# Fitting a nanobody to a Gemella DUF739 family protein

How can a binder cover oily side chains while accommodating the charged groups beside them? That is the problem posed by this site on a DUF739 family protein from Gemella, where leucine, methionine and phenylalanine lie among glutamates and lysines.

Target sequence: MKKIEFDYSKLKGRIKEKNLTLYEFSNLANIGRTALYAKLERNGEFTESEMFRICEVLDIPLKDVSSYFFTKVVR

Starting nanobody: QVQLQESGGGLVQAGGSLRLSCVASGRGVGIIYTVWFRQAPGKERKFVAAILLTRTDYAESVKGRFTISRDNAKNTVHLQMNSLKPEDTAVYYCHSVLSPGRHEYWGKGTQVTVSS

Folding the sequences together gives this model.
Amino acid sequence: MKKIEFDYSKLKGRIKEKNLTLYEFSNLANIGRTALYAKLERNGEFTESEMFRICEVLDIPLKDVSSYFFTKVVR
Amino acid sequence: QVQLQESGGGLVQAGGSLRLSCVASGRGVGIIYTVWFRQAPGKERKFVAAILLTRTDYAESVKGRFTISRDNAKNTVHLQMNSLKPEDTAVYYCHSVLSPGRHEYWGKGTQVTVSS
Repeated sequence: MKKIEFDYSKLKGRIKEKNLTLYEFSNLANIGRTALYAKLERNGEFTESEMFRICEVLDIPLKDVSSYFFTKVVR
Repeated sequence: QVQLQESGGGLVQAGGSLRLSCVASGRGVGIIYTVWFRQAPGKERKFVAAILLTRTDYAESVKGRFTISRDNAKNTVHLQMNSLKPEDTAVYYCHSVLSPGRHEYWGKGTQVTVSS
């Protein structure tokens, strides 16, 4: 089954804009450190509940969700 | 096979109500995230409302008059539009991210016309 790859660069940049380490962010988002790494760096997916929480933690407007979570890798 | 389609548009007098529906169809599909946009002739497409899980957000011009909601059993997102004004006249589009695959889809649009 072909798996779509997502580019989380904008999400990672937003974490840095908020002056959060990935460790701090993982705690605020309630996502384990290993799971967060796998999602961000190994083409994992965020659940609806995770995306909801991340948007609250990072002050992401709902109109912008696609650019943070659903931007496809271009090859 | 996978499709996203709006319905519920029409002609209504100012002060009236319409309920738009955005239905996702296809085997095993589910709605993850939906945004409603609208576009009046000769104008840019504008954000109206969005829903992700239980969180909703609205353009300032529609707050208190429009309500977005999701019915997971029917793979449908609704936009309840109350106290309609002539400036609400536009083609309304739904834009959804669907499971599986997390692809983005657009509906064809539904015309809403509010007469004074």

All structures and binding effects here are computed estimates that only experiments could confirm. Numbering runs sequentially along each chain, without an antibody scheme, and residues belong to the binder unless labelled as target. Each variant is compared with the baseline, the best design so far, and only improvements are carried forward.

## CDR2 and its neighbouring loops

Q: In CDR2, L52 rests against target M51 and L62. In CDR3, R102 contacts target F6, F70 and the F46 backbone, and forms a salt bridge with target E45. L52I+R102Y would impair recognition: true?

A: True, predicted recognition is impaired. Both positions keep their partners except target E45, so the lost charge pair may contribute.

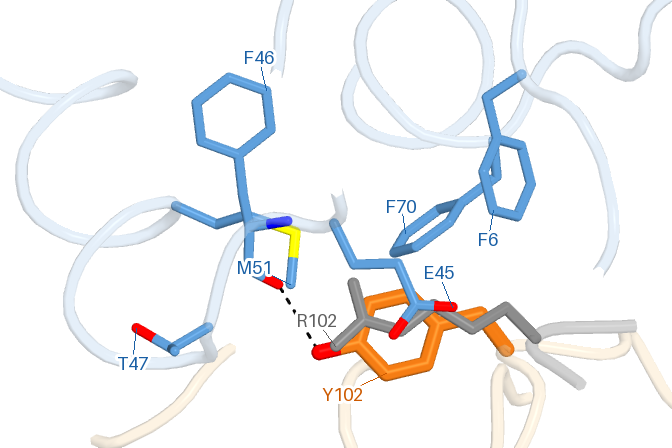
R102Y near target F6, E45 and F70, with the old side chain gray, the new orange and target residues blue. Throughout, dashed lines are the polar contacts of just the one model drawn; some don't hold up in repeat predictions, and the text doesn't count them.

Q: In CDR2, A50 touches target L62 and T54 grazes target F52. Weaker or stronger with A50I+T54L?

A: Far weaker in the prediction, with no reliable bound arrangement. Crowding at position 50 is one possible cause.

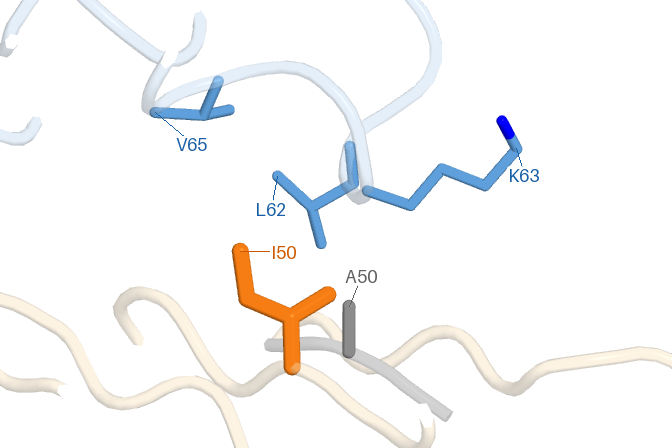
A50I beside target L62, K63 and V65.

Q: I32 in CDR1 touches target E48, while L53 in CDR2 covers target E48, S49 and F52. Before I order I32F+L53K, does it hurt binding?

A: Yes, predicted binding suffers. F32 adds target M51 and F70, and K53 hydrogen-bonds to target E48 and S49, so the contacts leave the decline unexplained.

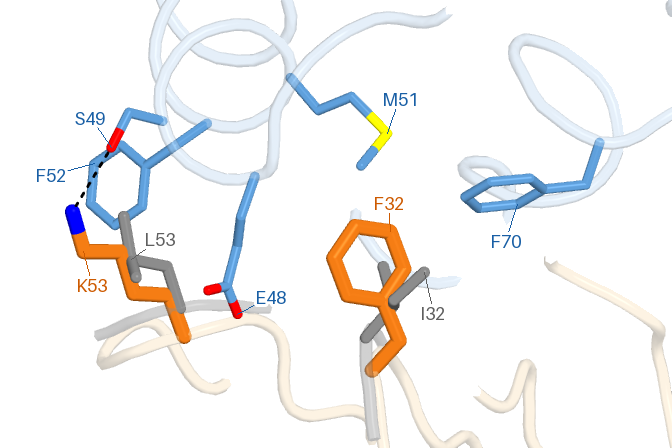
I32F+L53K among target E48, S49, M51, F52 and F70.

## The target helices and the loop beyond

Q: Y33 in CDR1 contacts target V65, S66, F70 and the L62 backbone. H103 in CDR3 touches target I4 and hydrogen-bonds to target K72. Does Y33L+H103D make the binder less sticky?

A: No, it is predicted to be stickier, and becomes the baseline. L33 keeps only target V65, but D103 forms a salt bridge with target K72, while R55 and D57 gain hydrogen bonds to the target backbone. Charge pairing, a better-seated CDR2 or both could be responsible.

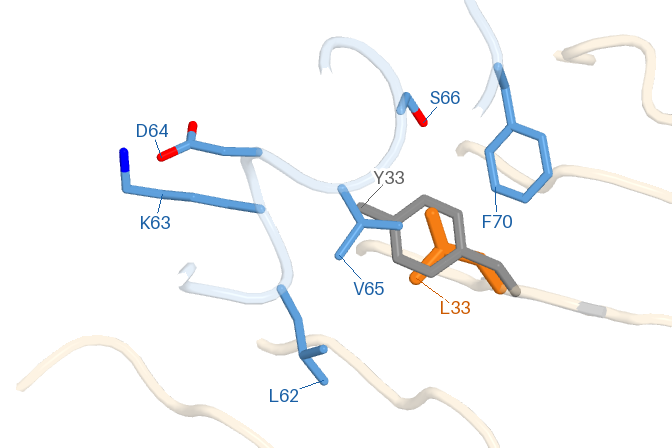
Y33L near target L62, V65, S66 and F70.

Q: D57 in CDR2 holds target L62, Y58 has no steady partner, R102 retains its starting contacts, and E104 in CDR3 brushes target S66 and F70. What is the expected effect of D57E+Y58F+R102G+E104Q?

A: Essentially none is expected, so the baseline stays. G102 gives up arginine's contacts, E57 adds target P61, and Q104 hydrogen-bonds to the target F70 backbone. Gains may offset losses.

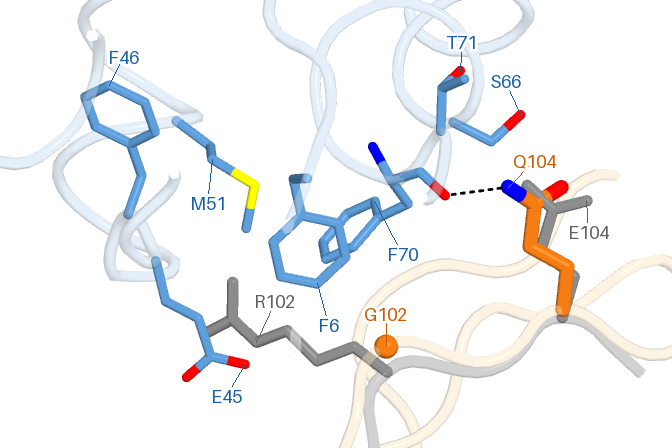
R102G+E104Q near target F6, E45, S66 and F70.

Q: L52 touches target M51 and L62, and L53 touches target E48, S49 and F52. D103 pairs with target K72, while E104 skims target S66 and F70. L52F+L53R+D103Q+E104Q would impair recognition: true?

A: Not true; predicted recognition improves, and all four replacements join the baseline. Binder F52 adds target E48 and F52, R53 takes over a salt bridge to target E48 from framework R70, and Q104 bonds to the target F70 backbone. These gains plausibly outweigh the lost pairing with target K72.

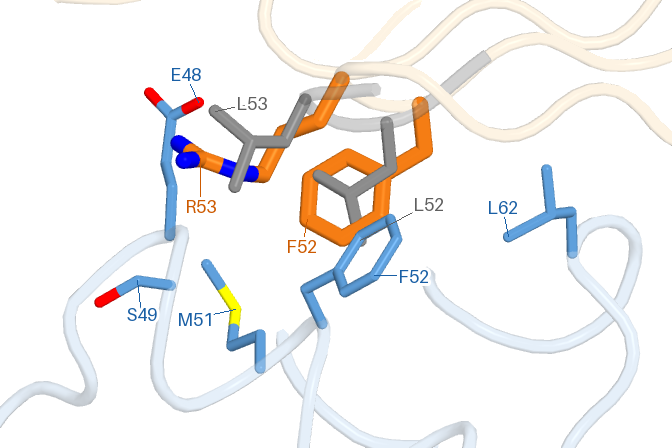
L52F+L53R against target E48, M51, F52 and L62.

Q: Binder F52 spans target E48, M51, F52 and L62, and Q104 bonds to the target F70 backbone. Weaker or stronger with F52L+Q104E?

A: Weaker, as modelled. Leucine reaches only target M51 and L62, and E104 switches to target S66. This suggests that the ring, the backbone bond or both matter.

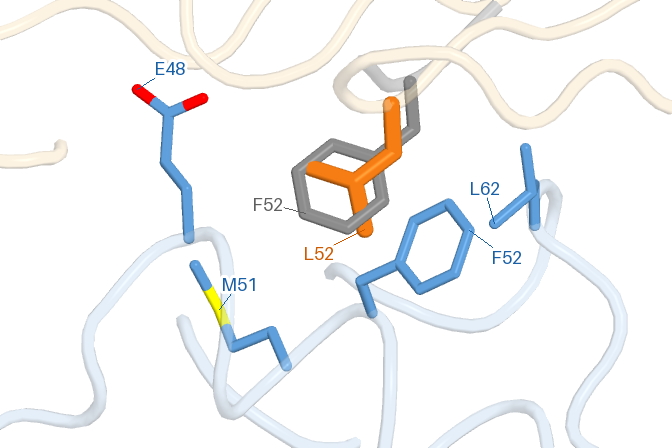
F52L beside target E48, M51, F52 and L62.

## Around target L62 and F70

Q: R53 pairs with target E48, D57 holds target L62, and V97 in CDR3 joins R102 on target F70. Before I order R53S+D57S+V97Y+R102Q, does it hurt binding?

A: Yes, predicted binding suffers greatly. No dependable complex emerges, so no single replacement can be blamed.

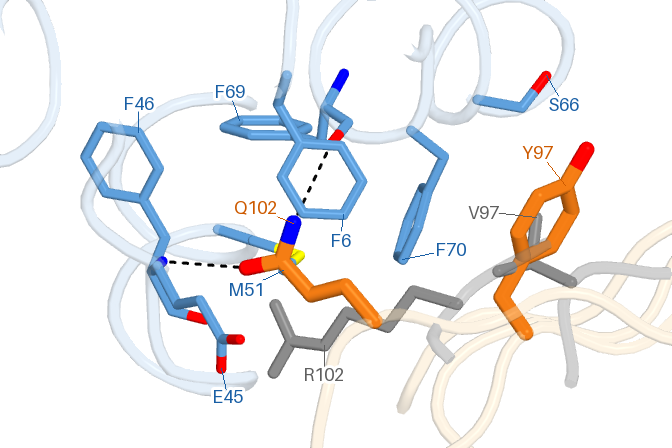
V97Y+R102Q with target F6, E45, F46 and F70.

Q: A50 touches target L62. R55 in CDR2 lies against target F52 and L62 and bonds to the target I60 backbone. Does A50F+R55F make the binder less sticky?

A: Yes, far less sticky in the prediction, and its placement is uncertain. The rings may be too bulky, and phenylalanine's side chain cannot supply arginine's hydrogen bond.

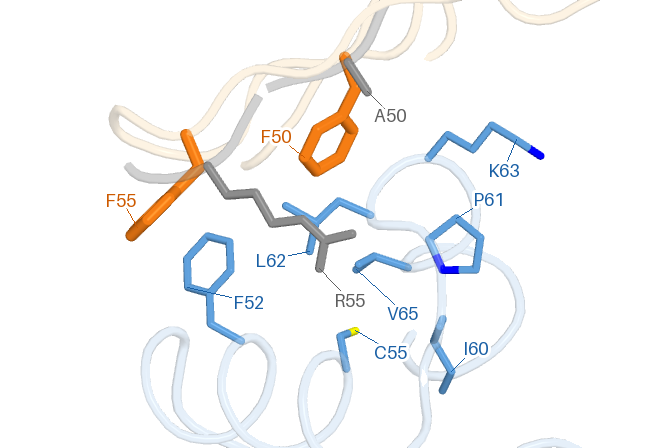
A50F+R55F with target F52, I60 and L62.

Q: V35 in CDR1 touches target K63, and Q104 bonds to the target F70 backbone. Briefly, what should V35N+Q104Y do?

A: It is expected to diminish binding sharply. Y104 moves to target S66, while N35 and framework F47 both lose target K63. Losing that packing and the backbone bond may explain the drop.

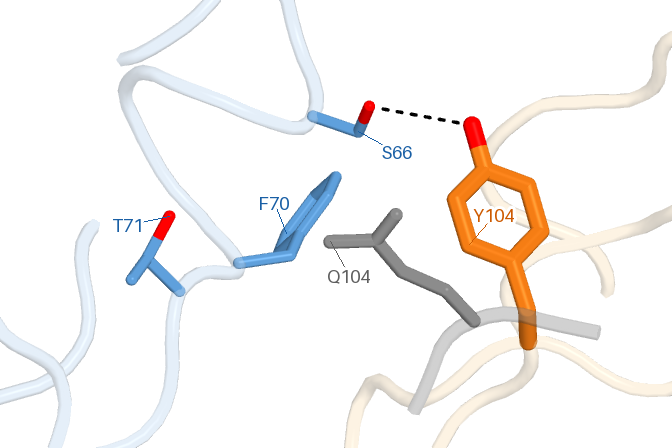
Q104Y near target S66, F70 and T71.

Q: R53 covers target E48, S49 and F52, and Q104 holds the target F70 backbone. R53N+Q104W would impair recognition: true?

A: True, predicted recognition is badly impaired. N53 trades the salt bridge to target E48 for a hydrogen bond, and W104 leans on target S66 without the backbone bond. Shorter reach at 53 and bulk at 104 may both cost.

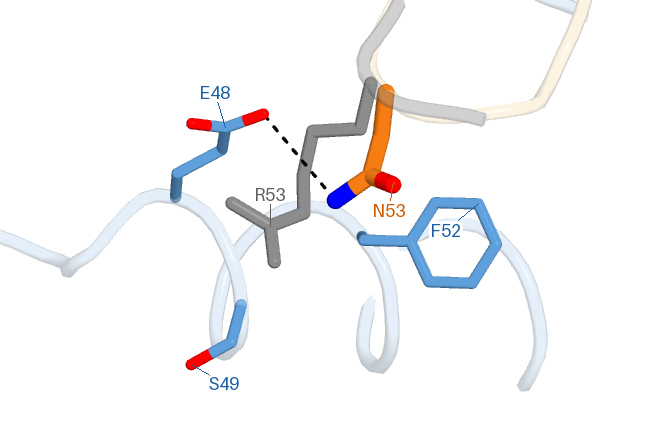
R53N beside target E48, S49 and F52.

Q: R55 and D57 bond to the target backbone at I60 and L62, while V97 and R102 touch target F70. Weaker or stronger with R55Y+D57L+V97L+R102V?

A: Far weaker by prediction, with no trustworthy binding geometry. Removing three charged, hydrogen-bonding side chains together may be too disruptive.

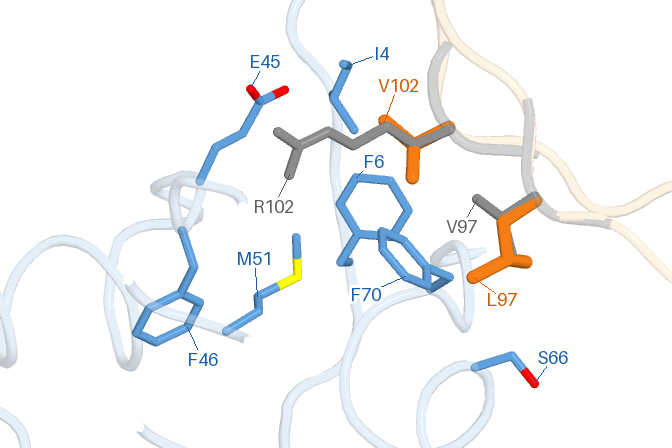
V97L+R102V laid onto the earlier design's pose, near target F6, F46 and F70.

Q: L33 touches target V65 and S66, and binder F52 spans target E48, M51, F52 and L62. Before I order L33F+F52W, does it hurt binding?

A: Yes, computed binding suffers. F33 keeps the same partners and W52 hydrogen-bonds to target E48, but I32, V35 and R53 each lose packing. The larger side chains may displace their neighbours.

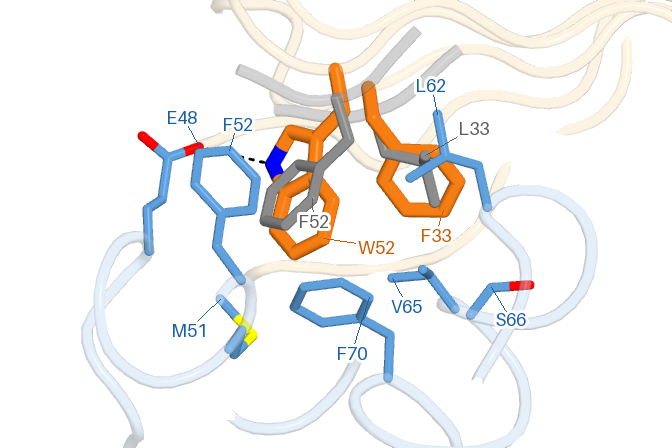
L33F+F52W among target E48, M51, V65 and S66.

Q: R55 contacts target F52, I60 and L62, and V97 touches target F70. Does R55I+V97W make the binder less sticky?

A: Yes, it is predicted to be much less sticky, and finds no convincing fit. A lost hydrogen bond at 55 or crowding at 97 could be the cause.

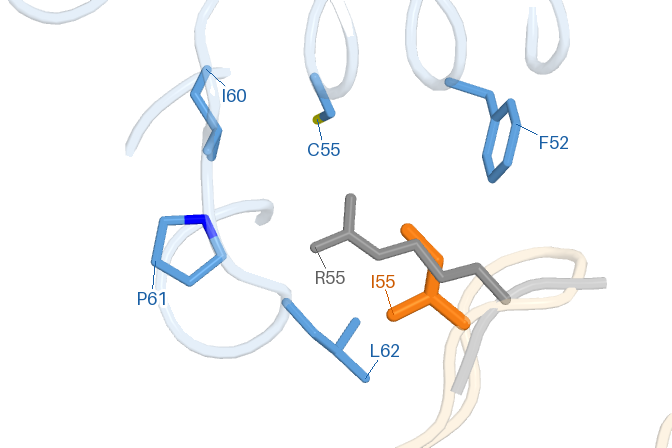
R55I with target F52, I60 and L62.

## CDR1 and the CDR3 tip

Q: I32 rests on target E48, and G101 in CDR3 grazes target I4 and F6. For my report, what is the expected effect of I32G+G101I?

A: A large loss of binding is expected. G32 scarcely reaches target E48, and I101 finds no lasting partner. Packing seems to be surrendered for little return, and glycine may loosen CDR1.

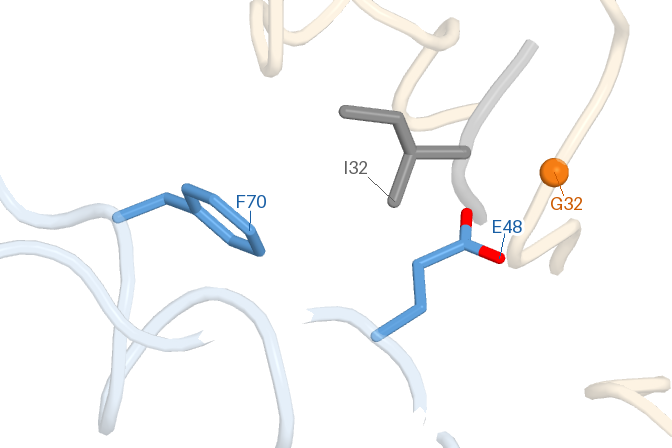
I32G near target E48 and F70.

Q: G101 only brushes target I4 and F6, and Q103 hardly meets target K72. G101L+Q103L would impair recognition: true?

A: Not true; predicted recognition improves, making this the baseline. Both leucines settle against target I4. Burying that oily side chain probably helps, even though R53 loses its salt bridge.

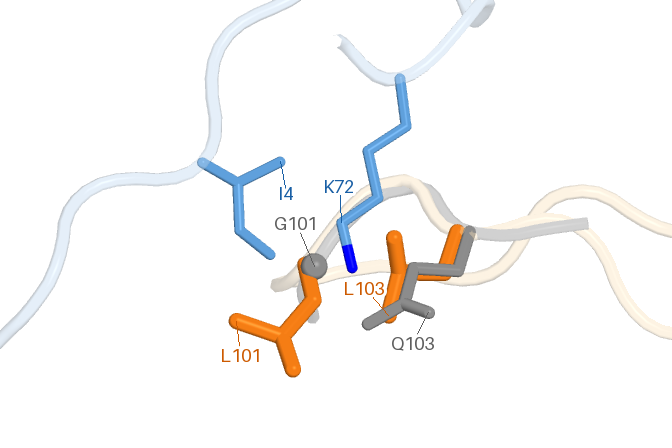
G101L+Q103L near target I4 and K72.

Q: I32 now touches target E48 and F70, while R102 contacts target F6, E45, F70 and the F46 backbone. Weaker or stronger with I32N+R102L?

A: Far weaker, as computed. N32 makes only glancing contact, L102 keeps only target F70, and D57 loses its backbone bond. The disturbance appears to spread into CDR2.

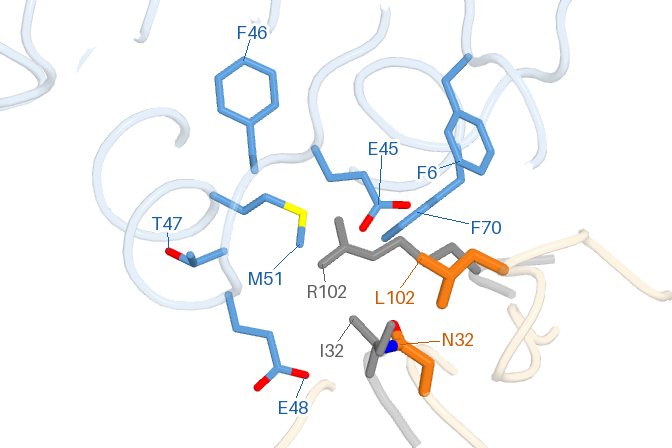
I32N+R102L near target F6, E45, E48 and F70.

## The whole interface

The best design carries Y33L+L52F+L53R+G101L+H103L+E104Q. It is predicted to bind far better than the start, with a confidently modelled interface.

Final sequence: QVQLQESGGGLVQAGGSLRLSCVASGRGVGIILTVWFRQAPGKERKFVAAIFRTRTDYAESVKGRFTISRDNAKNTVHLQMNSLKPEDTAVYYCHSVLSPLRLQYWGKGTQVTVSS

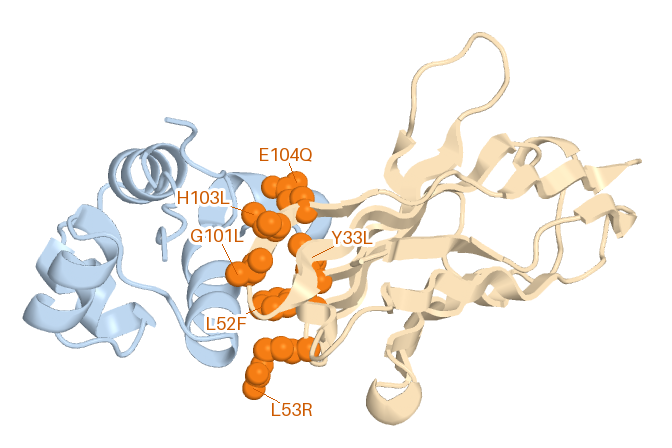
The final complex, with the target pale blue, the binder pale orange and side chains that differ from the start as orange spheres.

What does this target want? Every variant combines replacements, so individual preferences remain inferences. In CDR2, the predictions favor phenylalanine at 52 and arginine at 53 across the target helix bearing E48 and F52, with R55 and D57 bonding to the target backbone at I60 and L62. In CDR1, they favor aliphatic I32, L33 and V35, the last sharing target K63 with framework F47.

In CDR3, they favor leucines at 101 and 103 against target I4, compact V97 on target F70, and glutamine at 104 for that residue's backbone. R102 contacts the target broadly, although one variant tolerates glycine there.

The predictions argue against combinations that enlarge 50 or 97, put large rings at 104 or tryptophan at 52, make 32 or 35 polar, or strip the hydrogen-bonding groups from 55 and 57.